# Design review: a nanobody against a Marinobacter peptidase M15A domain protein

The target is a peptidase M15A C-terminal domain-containing protein from Marinobacter sp., possibly a single domain of it.

Target sequence: MIDWSDYPNFTEAEMRCKGFAKGLCSCGGQADMKPSFMMTLQRVRNAFGRPMVVNSGFRCPDYDKFLGGAGIHPKGRAADIRVSGENAYHLLGCAYAMDVWGIGLKQHGPWPGRFMHLDTMSGPKRPRIWSYT

Starting nanobody (VHH): QVQLQESGGGLVQAGGSLRLSCAASGTITSIYSTGWYRQAPGKERELVASITDDDKTNYADSVKGRFTISRDNAKNTVYLQMNSLKPEDTAVYYCAVLQEEGDYRGASTAYWGQGTQVTVSS

Predicted starting complex, target first:
């Protein structure tokens, strides 16, 4: 059970699967985020000290597959943050300091489309930093 | 506005093959992903196959090994090759695309086709 008041800089709405409103899935707009991930994300936000615009939080499996995802966002342990330039540099440092073990970078192309994927996944593929193509 | 036209549906005997086409036209900017969905009477619409702009593909378990999705960028067309068809593949098949409407200030928009009927007789 998640109490969103424990994460004052984030809302359930921004974490909802965005495929449902588009007709691309049938999940009803789930926001099944793990409390441990949300606590880490809030700690990152506190250290970062600046707004974090969430492009994507929870994705149901069907929507994640449609987007070509690797099955990470369906686990409720990931968020994609719109960020570029100097803010991306600082966010990366905060994420590293808070033991965010999965960091994906899209820092090419037009600046408004740049983002950073943060996750608290574990296992043989973590810790890891990678670039999106 | 993007318009999607499905074609290639029809009636086929079990074990047969069909190839569906989804041709996109109109104002095409940045199609991130295209997928085929199907809906049988009384059932929810389900994702059958999808392909991204970098050629990552996904398939429903029920069609793996039988269906193949592919893309022809020159024609803005996505294909679904359906082999070894079964009566349970009978459904209306819909094409959907997700297009970015410019930079990240704009929301991505999903566009849907009208659907094409596939009927597989035993």
């Amino acid at each position: 059970m998640i109490d969103w008041s424990d994460y004052p800089n984030f809302t359930e709405a921004e974490m909802r699967c965005k495929g449902f409103a588009k007709g691309l899935c049938s999940c009803g707009g789930q926001a099944d985020m793990k409390p441990s991930f949300m606590m880490t994300l809030q700690r990152v936000r506190n250290a970062f000290g600046r707004p974090m615009v969430v492009n994507s939080g929870f994705r149901c499996p069907d929507y994640d597959k449609f987007l070509g995802g690797a099955g990470i966002h369906p686990k409720g342990r990931a968020a994609d943050i719109r960020v570029s330039g100097e803010n991306a540099y600082h966010l990366l440092g905060c994420a590293y300091a808070m033991d965010v073990w999965g960091i994906g970078l899209k820092q090419h192309g037009p600046w408004p489309g740049r983002f950073m994927h943060l996750d608290t996944m574990s296992g043989p593929k973590r810790p890891r930093i990678w670039s999106y193509t | 506005q993007v318009q999607l036209q499905e074609s290639g549906g029809g009636l086929v005997q079990a074990g047969g093959s069909l190839r569906l086409s989804c041709a996109a036209s109109g104002t095409i900017t940045s199609i991130y992903s295209t997928g085929w969905y199907r809906q049988a009477p009384g059932k929810e619409r389900e994702l059958v196959a999808s392909i991204t702009d970098d050629d990552k593909t996904n398939y429903a378990d029920s069609v793996k090994g039988r269906f193949t999705i592919s893309r022809d960028n020159a024609k803005n067309t996505v294909y679904l090759q359906m082999n070894s068809l079964k009566p349970e593949d009978t459904a209306v098949y819909y094409c959907a695309v997700l297009q970015e409407e410019g930079d990240y200030r704009g929301a991505s928009t999903a566009y849907w086709g009208q659907g094409t009927q596939v009927t597989v007789s035993s």

Numbering is sequential along each chain rather than by an antibody scheme. All structures and binding effects here are computed predictions, with no experimental measurement behind them.

The site centres on the target's helical K65, F66 and L67. Binder residues S33, Y37, L47, S50 and L98 surround F66, while Y32, S33 and N58 hydrogen-bond to the backbone of this stretch. Nearby, target K22, G23 and L24 form a patch for binder Y37, A110 and W112. In CDR3, Y104 rests against target R82, P112 and G113.

Each mutant is made from and compared with the reference, the best design up to that point.

## S108D

S108D in CDR3 is predicted to be tolerated, with no clear gain, and is not kept. Serine and aspartate both only graze target K22, so the added negative charge does not yield a salt bridge.

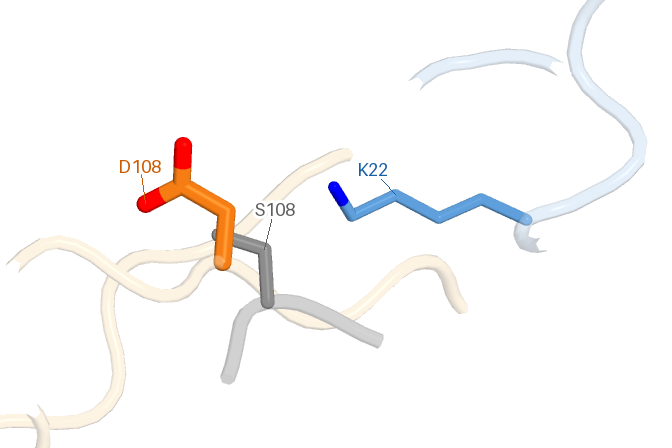
S108D beside target K22, with the old side chain gray, the new one orange and target residues blue. Each close-up shows one of several predicted models, with close polar atoms joined by dashes; the text counts only contacts that most of the models share.

## G35A

G35A in CDR1 ranks worse, so glycine stays. The added methyl group presses against target F66, which glycine hardly reaches, but binder L47 loses its own contact with F66. This suggests that the space around the ring is already well filled.

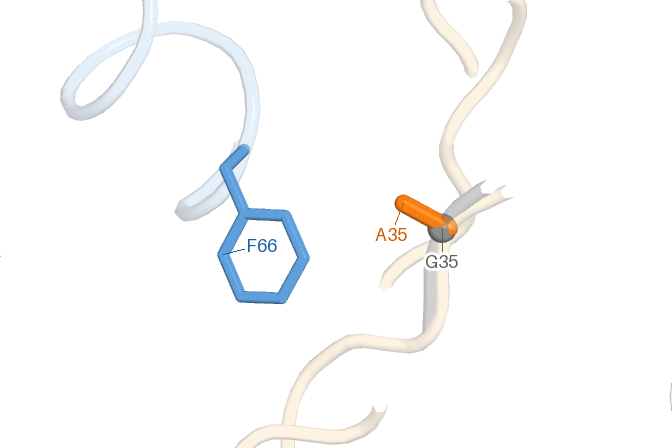
G35A beside target F66.

## G106I

G106I in CDR3 is predicted to bind better and becomes the reference. Glycine has no consistent partner, whereas isoleucine lies against target R82 and P112. Binder D103 also gains a salt bridge to target K106, Y104 a hydrogen bond to target R59, and L47 contact with target K65. The branched side chain probably both adds nonpolar surface and reseats the loop.

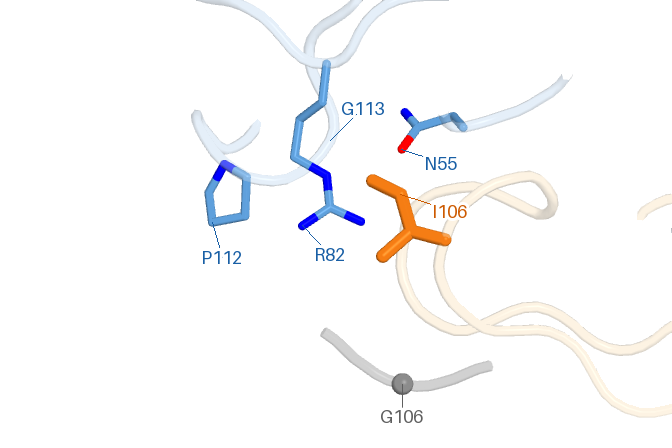
G106I with target N55, R82, P112 and G113, the old binder overlaid on the new pose.

## Y32F, S33D and T34S

With Y32F, S33D and T34S in CDR1, predicted affinity is far lower, and the reference stands. Lacking the tyrosine hydroxyl, F32 loses both the backbone hydrogen bond and the packing at target L67. D33 still touches target F66 but no longer bonds to its backbone, while position 34 stays peripheral. Losing these polar anchors is a likely cause, although the CDR3 links to target K106 and R59 disappear too.

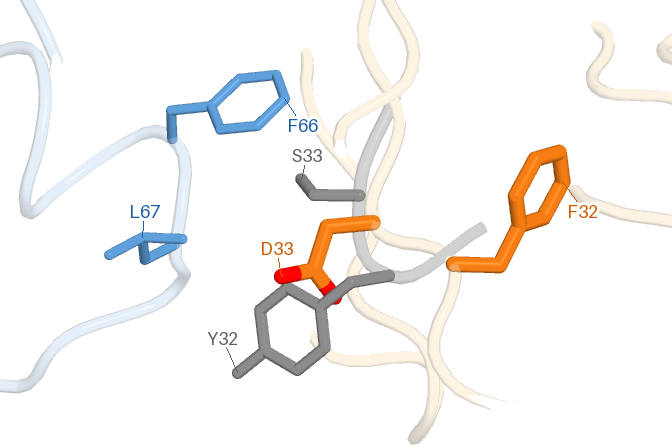
S33D and Y32F beside target F66 and L67.

## G102D, Y104N and S108G

The CDR3 mutant G102D, Y104N and S108G ranks better and is carried forward. D102 meets target P112, where glycine had no stable contact. N104 exchanges tyrosine's contacts with target R59 and L67 for packing and a backbone hydrogen bond at P112. G108 bonds to target K22 through its own backbone.

Elsewhere, binder R45, L47 and D54 gain hydrogen bonds to target S26, D62 and T133, respectively, while R105 loses a salt bridge to target D80. The whole binder seems to sit better, but no single mutation can be credited.

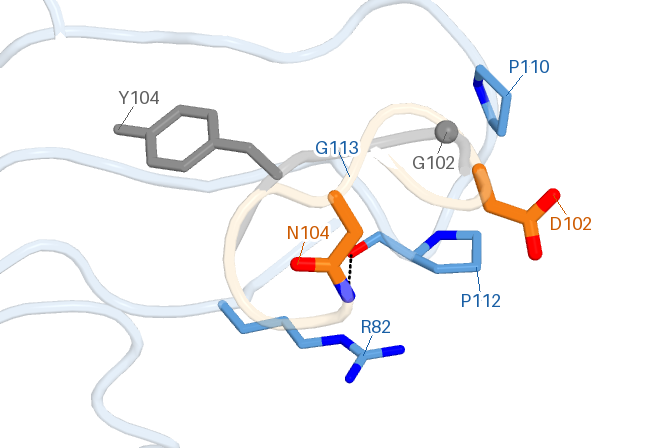
Y104N and G102D with target R82, P110, P112 and G113, the old binder overlaid on the new pose.

## K56H

K56H in CDR2 leaves predicted affinity about level, and lysine stays. Both residues lie against target G68. Histidine adds a hydrogen bond to its backbone, which may be worth little more than the bond to water it would replace.

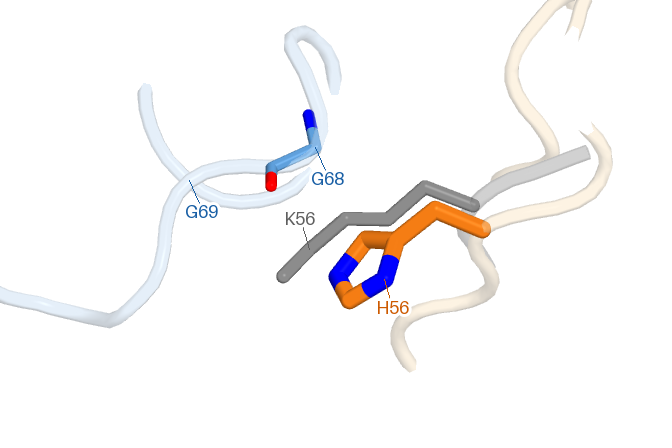
K56H beside target G68 and G69.

## S33F and N58D

Together, S33F in CDR1 and N58D in CDR2 are predicted to bind far worse and are dropped. The mutant cannot be placed reliably, so its contacts are unknown. In the reference, S33 bonds to the target backbone at F66, and N58 at K65 and G69. Neither phenylalanine nor charged aspartate has a side-chain hydrogen-bond donor, which may explain the loss.

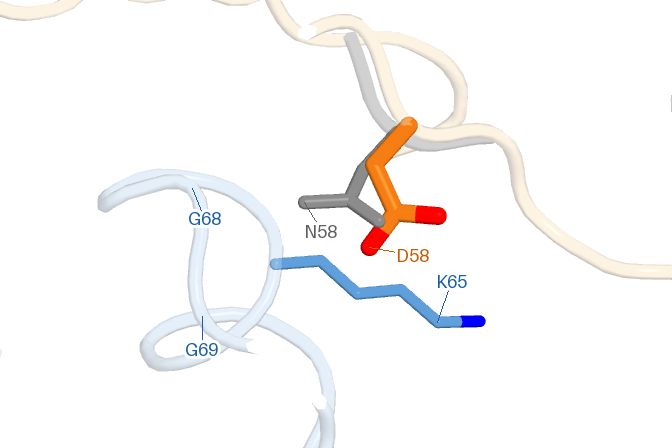
N58D overlaid on the earlier pose, with target K65, G68 and G69.

## T52H, N58H and L98N

The combination of T52H and N58H in CDR2 with L98N in CDR3 ranks far worse and is discarded. No dependable complex emerges. In the reference, T52 skirts target F66 to G68, N58 bonds to the neighbouring backbone, and L98 covers target K22 and F66. Crowding by the histidines and a polar amide beside F66 are both plausible causes.

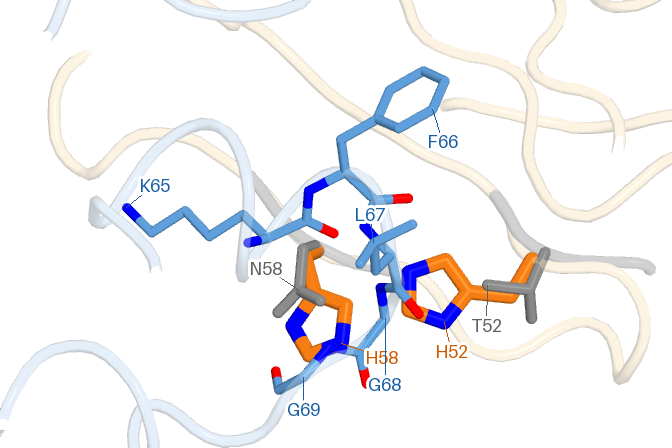
N58H and T52H overlaid on the earlier pose, with target K65 to G69.

## N58Q

N58Q in CDR2 ranks about the same and is not adopted. The longer amide keeps the packing against target K65 and the bond to the G69 backbone. The bond to the K65 backbone goes, as does binder D54's to target T133, so neither appears essential here.

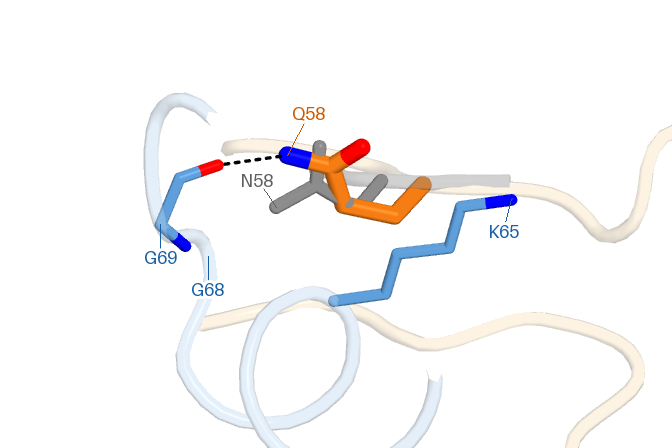
N58Q beside target K65, G68 and G69.

## T52I

T52I in CDR2 is predicted to be tolerated without benefit, leaving the reference unchanged. Isoleucine turns a glancing contact with target L67 into real packing. That gain may be offset by the loss of hydrogen bonds from binder D54 to target T133 and from N58 to target G69.

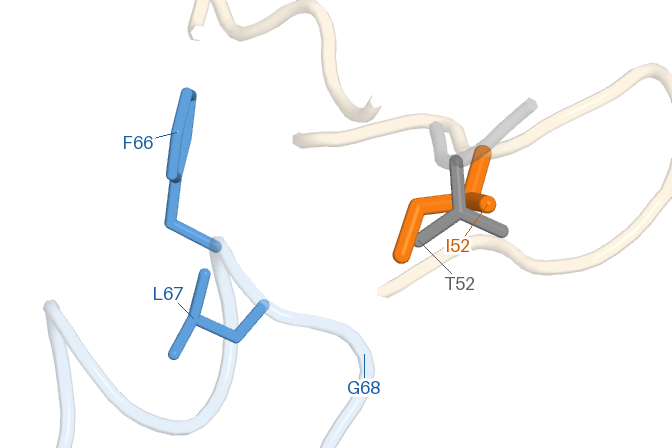
T52I beside target F66, L67 and G68.

## A96P

A96P, at the base of CDR3, is predicted to bind worse and is set aside. Proline fits against target L24 and F66, which alanine only brushes, and binder W112 gains a bond to the target K22 backbone. However, hydrogen bonds to target S26, G69 and T133 are lost. Proline's rigid backbone may distort the wider binding face.

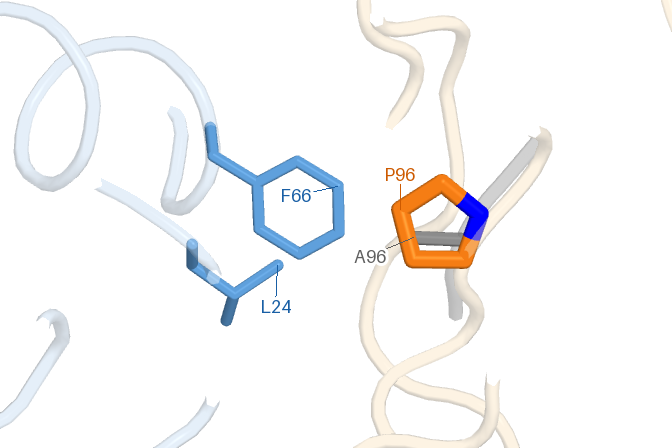
A96P beside target L24 and F66.

## T34M and D103G

Predicted affinity is higher with T34M in CDR1 and D103G in CDR3, and this mutant becomes the reference. Position 34 stays at the margin of target F66. G103 gives up aspartate's salt bridge to target K106 and its packing against P110. Meanwhile, binder D102 gains a backbone-to-backbone hydrogen bond with target G113, and A96 closes on F66.

Glycine may let the loop settle, but the contacts explain the gain only partly. Some links to target S26 and K65 are lost, and the mutations are not tested separately.

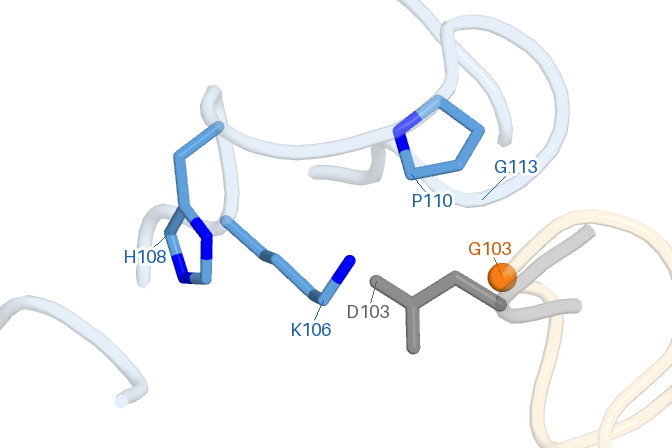
D103G with target K106, H108, P110 and G113.

## M34I, S50I and G108Q

M34I, S50I and G108Q, one in each CDR, are jointly predicted to be highly damaging and are not kept. The binder adopts a different pose. I34 and I50 have no lasting contacts, whereas S50 bonded to the target K65 backbone and touched F66. Q108 leaves target K22 and only skims G123 and P124. Added bulk at 50 or 108 may be incompatible with the earlier fit.

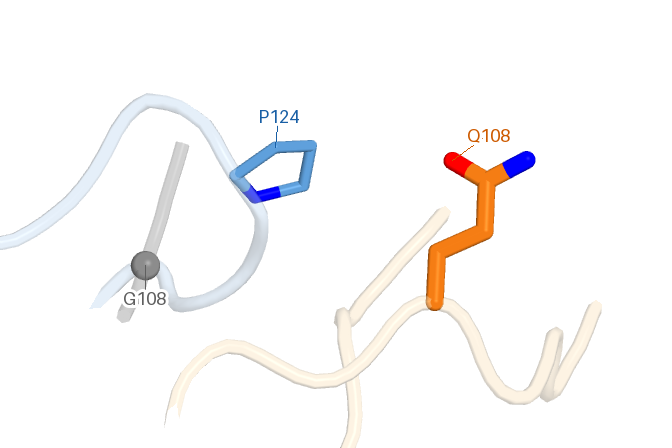
G108Q near target P124, the old binder overlaid on the new pose.

## Y32Q, D54Y and V97I

The mutant with Y32Q, D54Y and V97I, again spanning the CDRs, ranks far worse, so the reference holds. Q32 loses tyrosine's hydrogen bond and most of its contact with target L67. Y54 bonds to the target G68 backbone instead of T133, and I97 loses a faint contact with F66. Binder L47 also lets go of target D62 and K65. Losing Y32 is a reasonable suspect, though its effect is not isolated.

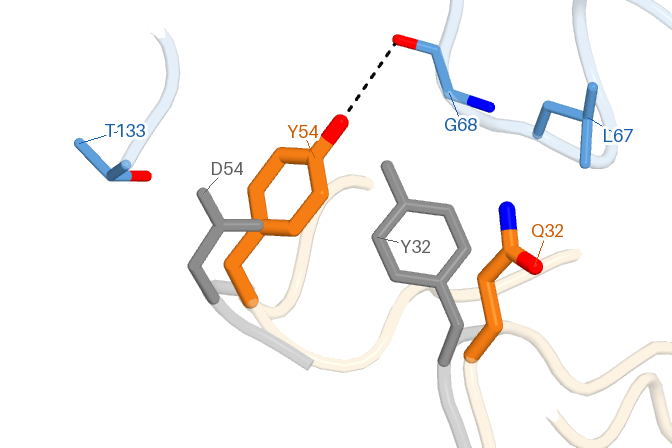
D54Y and Y32Q with target L67, G68 and T133.

## T52L, D54T and A110G

T52L and D54T in CDR2, with A110G in CDR3, give far lower predicted affinity and are rejected. The modelled placement is too uncertain to read. In the reference, T52 is peripheral, D54 bonds to target T133 and A110 rests on target L24. Since isoleucine at 52 and loss of the T133 bond are tolerated elsewhere, removing the A110 methyl may contribute.

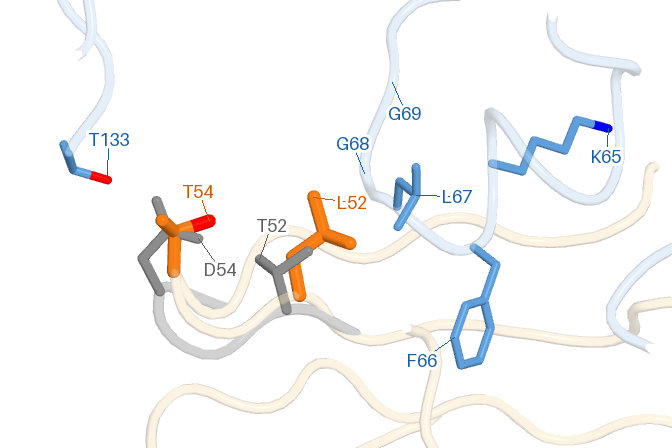
T52L and D54T overlaid on the earlier pose, with target K65 to G69 and T133.

## Y59F, V97D and D102N

Combining Y59F in CDR2 with V97D and D102N in CDR3 is predicted to be severely damaging, and none is retained. There is no trustworthy pose to inspect. In the reference, Y59 and V97 scarcely reach the target, while D102 engages target P112 and G113. A charge in place of V97 might unsettle the base of CDR3, but the contacts do not establish a cause.

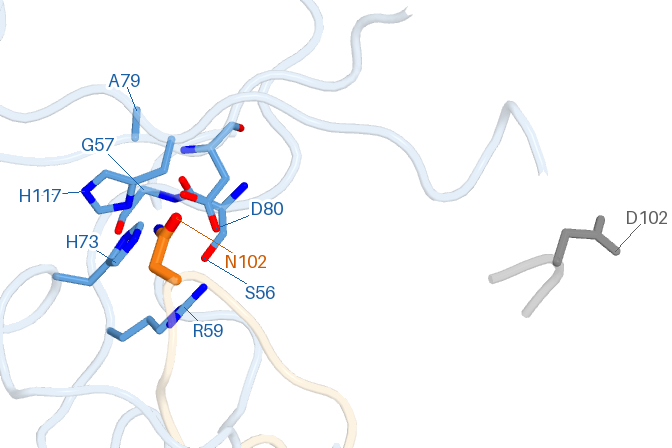
D102N overlaid on the earlier pose, with target residues including S56, R59, H73 and D80.

## G35H

G35H in CDR1 is predicted to bind far worse, and glycine remains. The mutant has no reliable placement. Glycine sits at the edge of target F66, and the penalty grows from alanine to histidine, which points to a lack of room for a side chain.

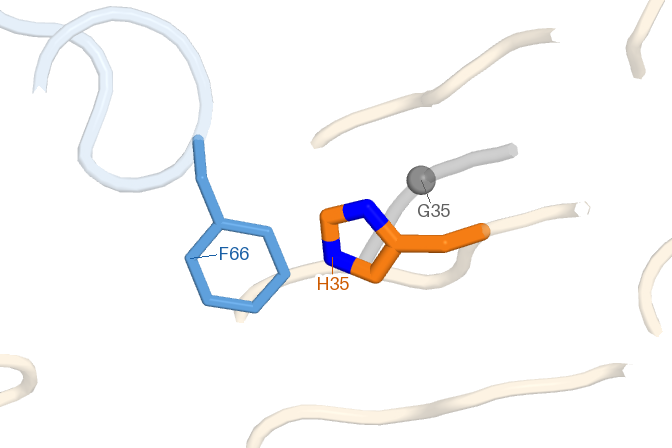
G35H beside target F66.

## The final design and what the target wants

The best design carries T34M, G102D, D103G, Y104N, G106I and S108G. It ranks far better than the start, and its interface is predicted with confidence.

Final sequence: QVQLQESGGGLVQAGGSLRLSCAASGTITSIYSMGWYRQAPGKERELVASITDDDKTNYADSVKGRFTISRDNAKNTVYLQMNSLKPEDTAVYYCAVLQEEDGNRIAGTAYWGQGTQVTVSS

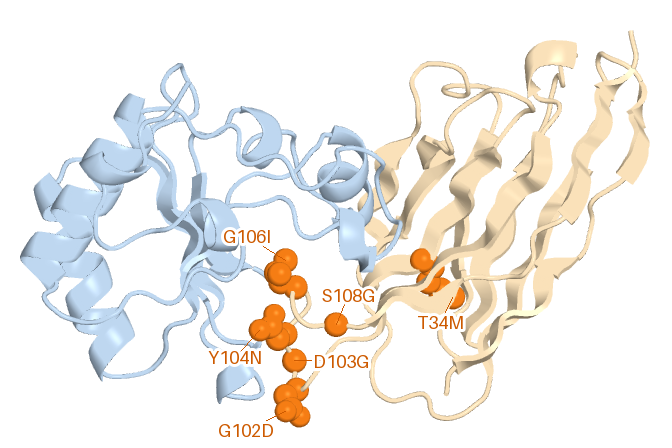
The final complex, with the target pale blue, the binder pale orange and side chains that differ from the start as orange spheres.

The predictions favor a snug, largely nonpolar pocket for target F66, lined by binder Y37, L47, A96 and L98 with small serines at 33 and 50. Around it, they favor side chains that hydrogen-bond to the target backbone from K65 to G69: Y32, S33, S50 and an amide at 58. The aromatic Y37 and W112, with the small A110, cover target L24.

In CDR3, they favor isoleucine at 106, the only gain isolated to one mutation; in the final model it lies against target K18, N55 and S56. The polar D102 and N104 engage target P112 and G113, alongside glycines at 103 and 108, though these are supported only in combination.

The predictions argue against a side chain at 35 and proline at 96. Less specifically, they disfavor combinations that strip the hydrogen-bonding groups from 32, 33 or 50, or the nonpolar side chains from 97, 98 or 110. An extra local contact is not enough to raise predicted affinity, especially when it costs contacts elsewhere.